Nanobody design against a molybdopterin synthase sulfur carrier subunit

The target is the molybdopterin synthase sulfur carrier subunit of Anopheles gambiae, a protein of molybdenum cofactor biosynthesis. The site comprises its C-terminal tail and an adjoining, largely hydrophobic surface bordered by charged residues.

Target sequence: MSNTDSVRVKLLFFAKSRELAGVSGTDDFLVPHAEIKCSELLDLICNRYNLSIIRNNVILAHNEQYCADLSETIRIRNGDELAVIPPISGG

Starting nanobody (VHH) sequence: QLQLVESGGGLVQAGGSMRLSCAASGFFSILEWGWHRQAPGKQRELVAKILYDYIKYDDSVKGRFTISRDNTKNTVYLQMNSLKVEDTAVYYCAAYALIDGTVPQYWGQGTQVTVSS

Modelled complex:
Amino acid sequence: MSNTDSVRVKLLFFAKSRELAGVSGTDDFLVPHAEIKCSELLDLICNRYNLSIIRNNVILAHNEQYCADLSETIRIRNGDELAVIPPISGG
Amino acid sequence: QLQLVESGGGLVQAGGSMRLSCAASGFFSILEWGWHRQAPGKQRELVAKILYDYIKYDDSVKGRFTISRDNTKNTVYLQMNSLKVEDTAVYYCAAYALIDGTVPQYWGQGTQVTVSS
Repeated sequence: MSNTDSVRVKLLFFAKSRELAGVSGTDDFLVPHAEIKCSELLDLICNRYNLSIIRNNVILAHNEQYCADLSETIRIRNGDELAVIPPISGG
Repeated sequence: QLQLVESGGGLVQAGGSMRLSCAASGFFSILEWGWHRQAPGKQRELVAKILYDYIKYDDSVKGRFTISRDNTKNTVYLQMNSLKVEDTAVYYCAAYALIDGTVPQYWGQGTQVTVSS
């Protein structure tokens, strides 16, 4: 089952994403490929943690860097941190 | 267009306290606020940042400075206690806003904080 390209990462959830996920985060989330498109990564997380209803409203961050372009491919390493951040209502 | 306006700076004696504020003009969703500072002859450096309940401080200000936010006013605050001469700098607020699926960063014009001995 081991994939030499797979990595294990930490996840953080906030506000609505924390509510839907039912946890504040995890220290052990498997990403199947170390180089992965941000949209694919977000899909994996949302499918795993029941976040599909807010999928199009959340922002993915990698090691405190926002993935503004979901078509971008990023390189992930073991122990990296991902965050799923819902928007904050203005005003 | 988003504008950030800092206020609250000025002259203060060492050991004193000062509170900085920064408000975003207009209706925007601010994800993350930050305070940075730039002392004469030095590069701008992060002082503190806040995203929901995630807060990070530079080691030189831990225990003395507190960042907070009021989302109903689109405002971030920096409470600075036990001020040292070394805290003298221009302080800039920064914000990452959510605009049309992107997360651009904006900067204020800065406010001078001068700590006299």

Numbering runs sequentially along each chain rather than following an antibody scheme. All structures and binding outcomes here are computed, not measured.

At the start, the binder's CDR1 contacts target Tyr66, Ile85, Ile88 and Gly91. CDR2 spans target Phe14, Ala15, Arg18, Glu64 and the base of the tail, while CDR3 meets target Ile59, Tyr66 and Pro87. Each candidate is made from, and compared with, the current lead, initially the starting nanobody. All edits are in the binder.

1. Y52M and L98A change two contact residues. In CDR2, Tyr52 lies against target Phe14, Ala15, Ile85, Pro86 and Ile88 and hydrogen-bonds to the Pro86 backbone; in CDR3, Leu98 touches target Pro87. The candidate ranks worse and is set aside. No reliable complex emerges. Methionine lacks tyrosine's ring and hydroxyl, and alanine has less reach than leucine, so either edit could be responsible.

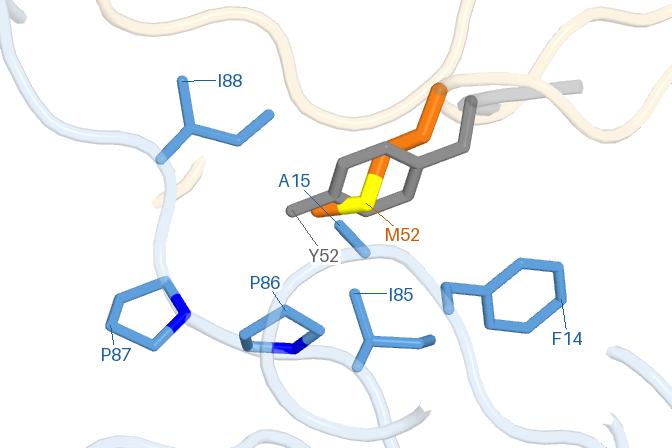
Y52M near target Phe14, Ala15 and Ile85 to Ile88, with the old side chain gray, the new one orange and target residues blue. Only one of the repeated predictions is pictured each time, with dashes for its possible hydrogen bonds; the text goes by what most predictions agree on, which may be fewer bonds.

2. F28S replaces a CDR1 phenylalanine that has no consistent target contact, and Y96H replaces a CDR3 tyrosine resting on target Tyr66. Together they are predicted to boost binding, and the candidate becomes the current lead. Ser28 grazes target Gly90, and His96 keeps the Tyr66 contact. A smaller residue may suit the space beside the tail, or a smaller ring may suit Tyr66, but the effects are not separated.

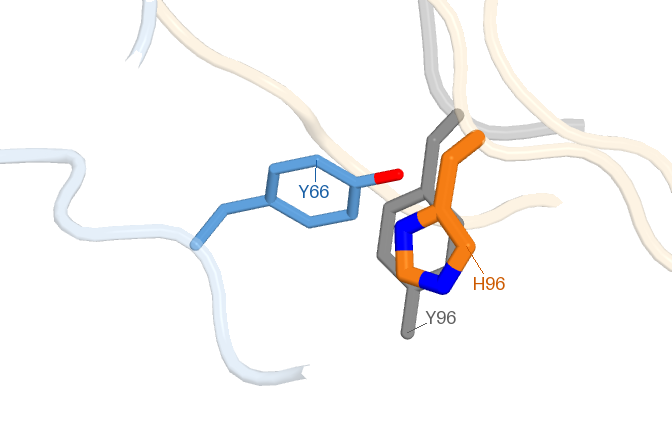
Y96H beside target Tyr66.

3. S28T and H96P alter the same positions, where serine grazes target Gly90 and histidine meets target Tyr66. The ranking is essentially unchanged, and neither edit is kept. Thr28 lightly touches target Ile88, Ser89 and Gly90, and Pro96 still meets Tyr66, suggesting that this contact need not be aromatic. Gains elsewhere, including a backbone hydrogen bond between binder Ile30 and target Ile88, bring no net advantage.

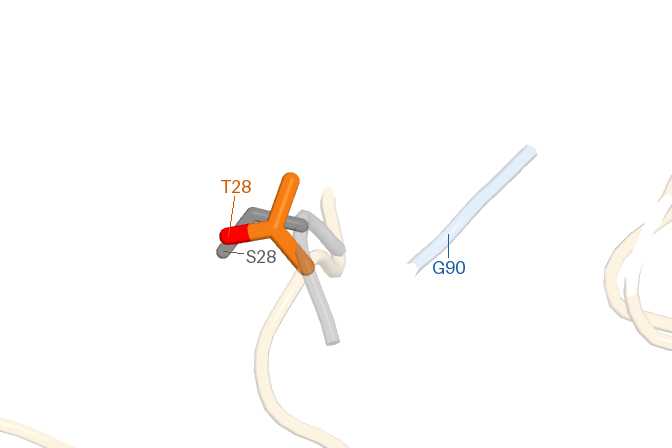
S28T near target Gly90, with the old binder laid onto the new pose.

4. S29G removes a CDR1 side chain at a position that hydrogen-bonds to the target Ile88 backbone, and D100G removes a CDR3 aspartate with no persistent target contact. This candidate ranks slightly better, so both edits are carried forward. Gly29 only brushes target Ile88 and Gly90, and Gly100 has no regular partner. The contacts do not explain the gain, although glycine may let either loop settle more easily.

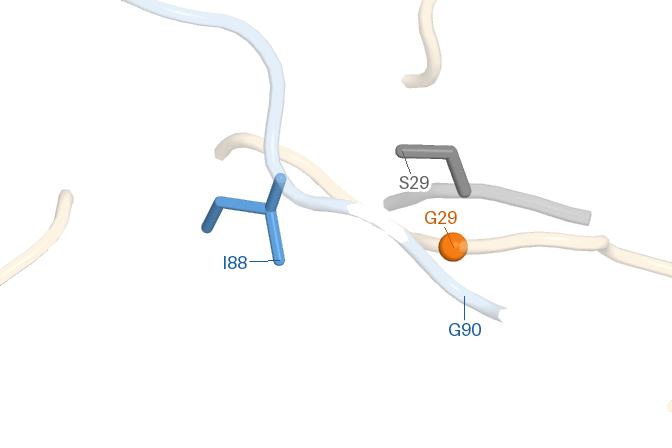
S29G beside target Ile88 and Gly90.

5. W33M replaces a CDR1 tryptophan that makes no lasting contact with the target. The edit is predicted to boost binding and joins the current lead. Met33 likewise has no stable target partner, so the effect is probably indirect. Binder Ile30 gains a backbone-to-backbone hydrogen bond with target Ile88, and framework Asn71 settles against the same residue, while binder Tyr52 loses its packing against target Ile85 and Pro86. A slimmer side chain may let CDR1 align with the tail, though the same Ile88 contacts appear in candidate 3 without benefit.

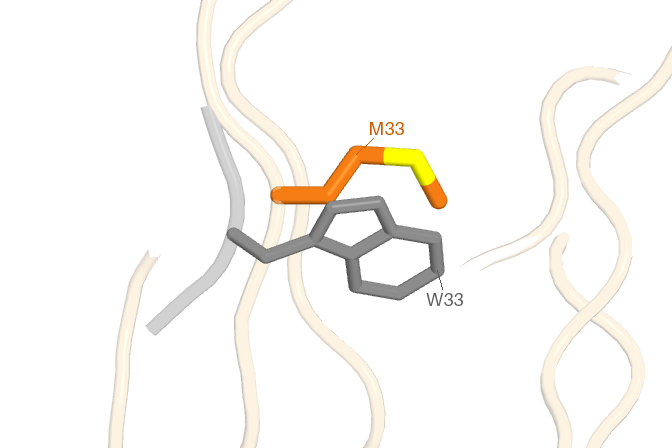
W33M, with no target residue close enough to be drawn.

6. K49R changes the CDR2 lysine that forms a salt bridge with target Glu64, and T102V changes a CDR3 threonine in marginal contact with target Ala68. The result ranks far worse and is discarded. The binder cannot be placed with confidence. Arginine preserves the charge, but its bulkier end group may fit poorly beside Glu64; this candidate alone cannot exclude a cost from valine.

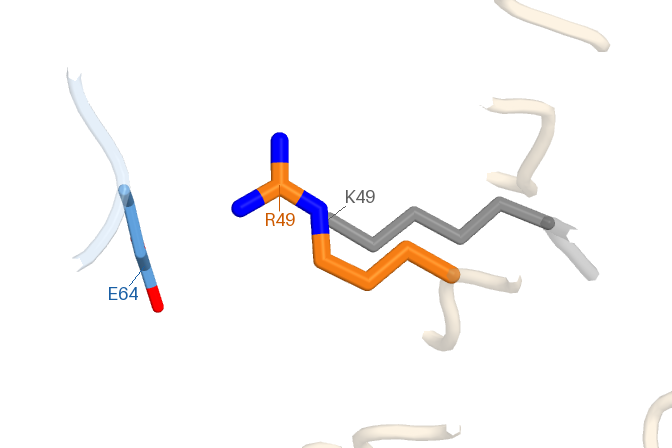
K49R beside target Glu64.

7. S28T is paired with L98Y. In the current lead, Ser28 skims target Ile88, Ser89 and Gly90, and Leu98 rests against target Ile59. The pair is predicted to diminish binding greatly and is not retained. There is no dependable pose to inspect. Because Thr28 is tolerated in candidate 3, crowding by the larger, more polar Tyr98 is the likelier cause.

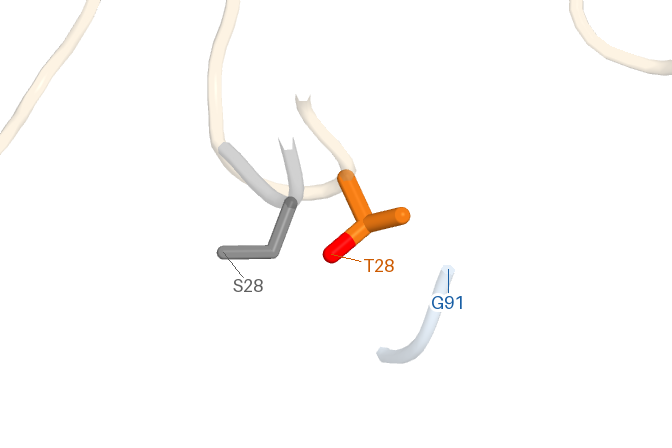
S28T near target Gly91, with the old binder laid onto the new pose.

8. G101R puts a long, charged side chain on a CDR3 glycine that just reaches target Ala68 and Asp69. It ranks far worse, and glycine stays. Arg101 hydrogen-bonds to the backbones of target Arg55 and Val58 and lies against target Ala68 and Leu70, but comes close to the positive charge of Arg55. The pose shifts: binder Ile30 loses its backbone bond to target Ile88, and binder Leu31 leaves target Ile59 and Tyr66. Repulsion and displacement plausibly outweigh the new contacts.

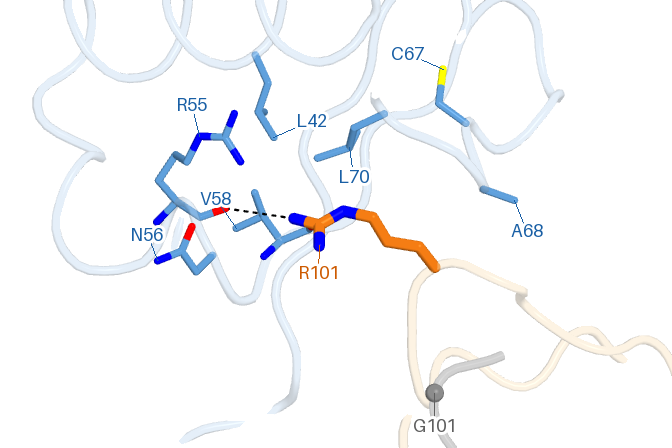
G101R among target residues including Arg55, Val58, Ala68 and Leu70, with the old binder laid onto the new pose.

9. I30Y and V103M enlarge two residues: Ile30 in CDR1, whose backbone pairs with that of target Ile88, and Val103 in CDR3, which sits against target Tyr66. Predicted binding is sharply diminished, leaving the current lead in place. No trustworthy arrangement of the complex is obtained. Either larger side chain might crowd its part of the interface.

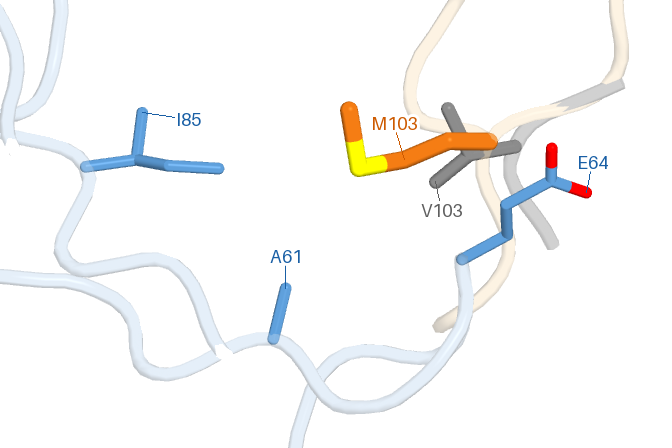
V103M with target Ala61, Glu64 and Ile85, the old binder laid onto the new pose.

10. S28T is combined with Y52W. Ser28 lightly contacts the target's tail, while Tyr52 lies against target Phe14, Ala15 and Ile88 and hydrogen-bonds to the target Pro86 backbone. The candidate probably ranks worse and is not adopted. Trp52 reproduces these contacts, Thr28 gains a backbone hydrogen bond with target Gly90, and binder Leu51 adds packing against target Phe14 and Tyr66. Nothing in these contacts accounts for a decline.

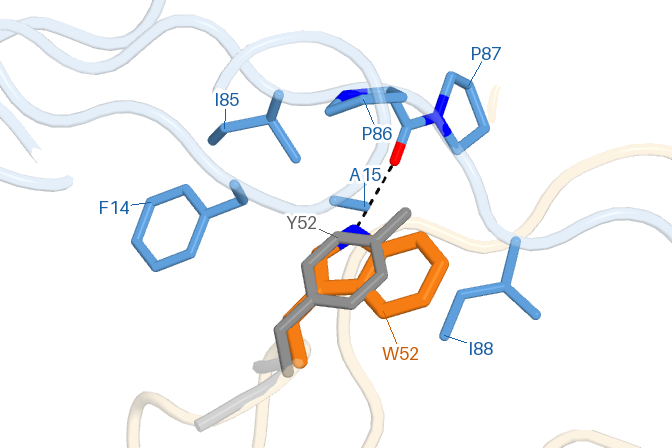
Y52W near target Phe14, Ala15 and Ile85 to Ile88.

11. I30Y is made alone, at the residue that shares a backbone hydrogen bond with target Ile88. The candidate ranks far worse and is dropped. Tyr30 keeps that bond and adds packing against target Ile88 and Gly90, but binder Leu31 loses target Ile85, and binder Glu32 loses its hydrogen bond to target Tyr66. The ring appears to disturb its CDR1 neighbours. This edit could suffice to explain candidate 9, so the effect of V103M remains unknown.

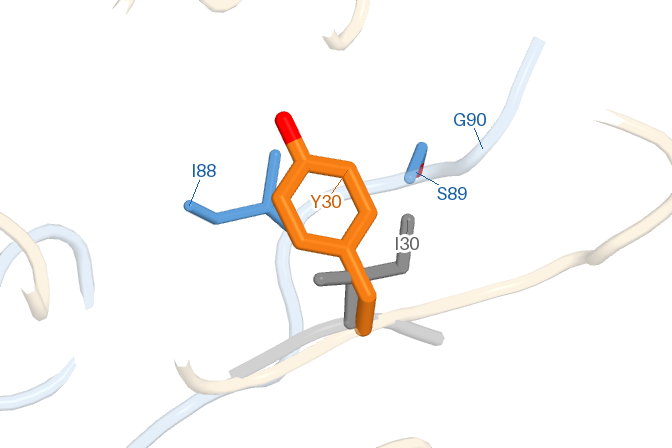
I30Y beside target Ile88, Ser89 and Gly90.

12. S28T and T102V change two peripheral residues, with Ser28 skimming target Ile88 to Gly90 and Thr102 skimming target Ala68. Predicted binding stays about level, and the current lead stands. Thr28 forms a backbone hydrogen bond with target Gly90, and Val102 remains in faint contact with Ala68. Further hydrogen bonds to target Tyr66 and Gly90 bring no evident benefit. Tolerance of this pair points to K49R and L98Y as the damaging edits in candidates 6 and 7.

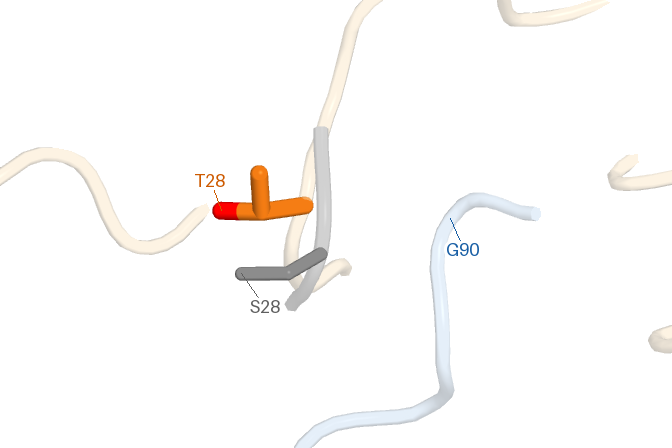
S28T beside target Gly90.

13. D53Q neutralizes the CDR2 aspartate that forms a salt bridge with target Arg18. This single edit is predicted to diminish binding severely and is rejected. Gln53 lies against target Phe14, and the salt bridge is gone. Binder Leu31, Glu32 and Tyr54 also lose contacts with target Ile59, Tyr66 and Phe14, respectively, while new contacts form along the tail. The charge pair likely helps hold the wider interface in position.

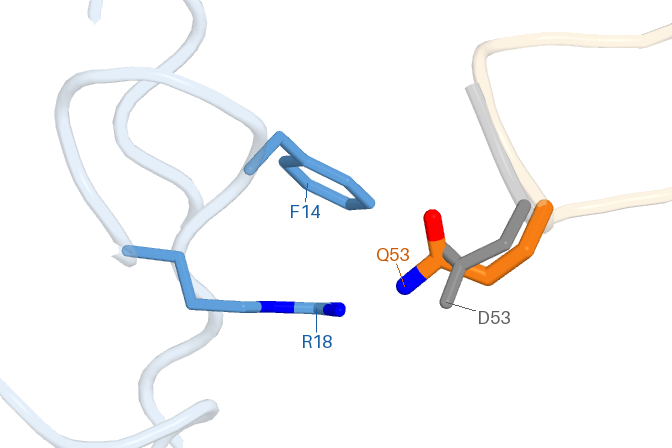
D53Q with target Phe14 and Arg18.

14. D53S and Y54D move the aspartate one place along CDR2. Beforehand, Asp53 pairs with target Arg18, and Tyr54 touches target Phe14 and hydrogen-bonds to target Glu64. The candidate ranks far worse, and neither edit is kept. Its pose is too uncertain to assign contacts. Removing Asp53 may be enough, as in candidate 13, and Asp54 also gives up a ring and could repel Glu64.

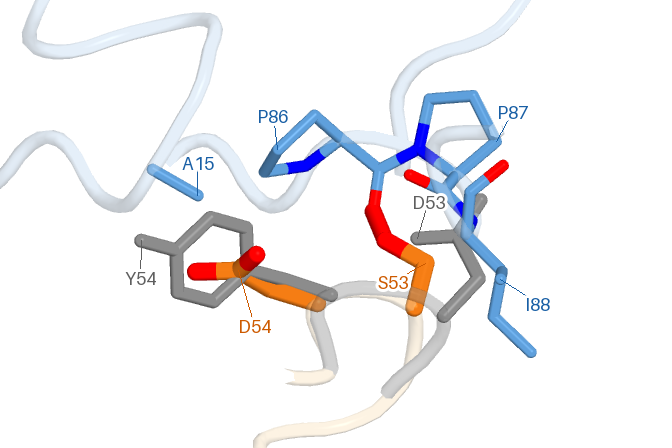
D53S and Y54D with target Ala15 and Pro86 to Ile88, the old binder laid onto the new pose.

The best design overall is candidate 5, which carries F28S, S29G, W33M, Y96H and D100G. It ranks far better than the starting nanobody, and its interface is predicted with moderate confidence.

Final sequence: QLQLVESGGGLVQAGGSMRLSCAASGFSGILEMGWHRQAPGKQRELVAKILYDYIKYDDSVKGRFTISRDNTKNTVYLQMNSLKVEDTAVYYCAAHALIGGTVPQYWGQGTQVTVSS

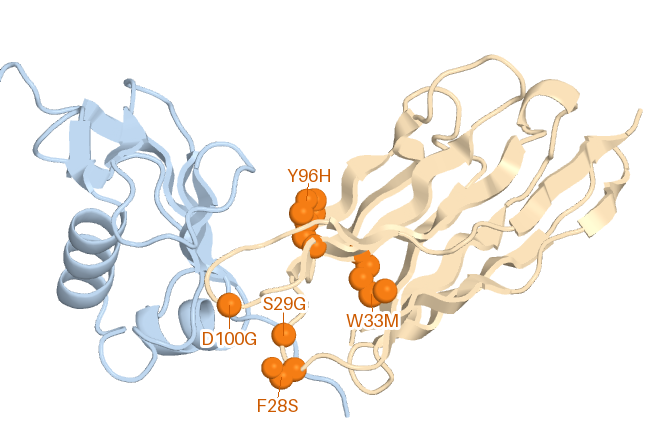
The whole final complex, with the target pale blue, the binder pale orange and side chains that differ from the start as orange spheres.

Against this target, the predictions favor hydrophobic packing flanked by matched charges. In CDR2, this means aspartate at 53 for target Arg18 and, less directly shown, lysine rather than arginine at 49 for target Glu64. Tyrosines at binder positions 52 and 54 cover target Phe14 while hydrogen-bonding to target Pro86 and Glu64, although their replacements are tested only alongside other edits.

In CDR1, the favored arrangement has Ile30 pairing with the target Ile88 backbone, Leu31 covering target Ile59, Tyr66, Ile85 and Pro87, and Glu32 hydrogen-bonding to target Tyr66. Moderately sized CDR3 residues, His96, Leu98 and Val103, complete the packing around target Tyr66 and Ile59. Methionine is preferred to tryptophan at binder position 33, and small residues appear suitable at 28, 29 and 100.

The predictions disfavor losing the charge at binder position 53, or introducing tyrosine at 30, arginine at 101 and probably tyrosine at 98. They favor preserving the central contacts over adding new ones along the target's tail.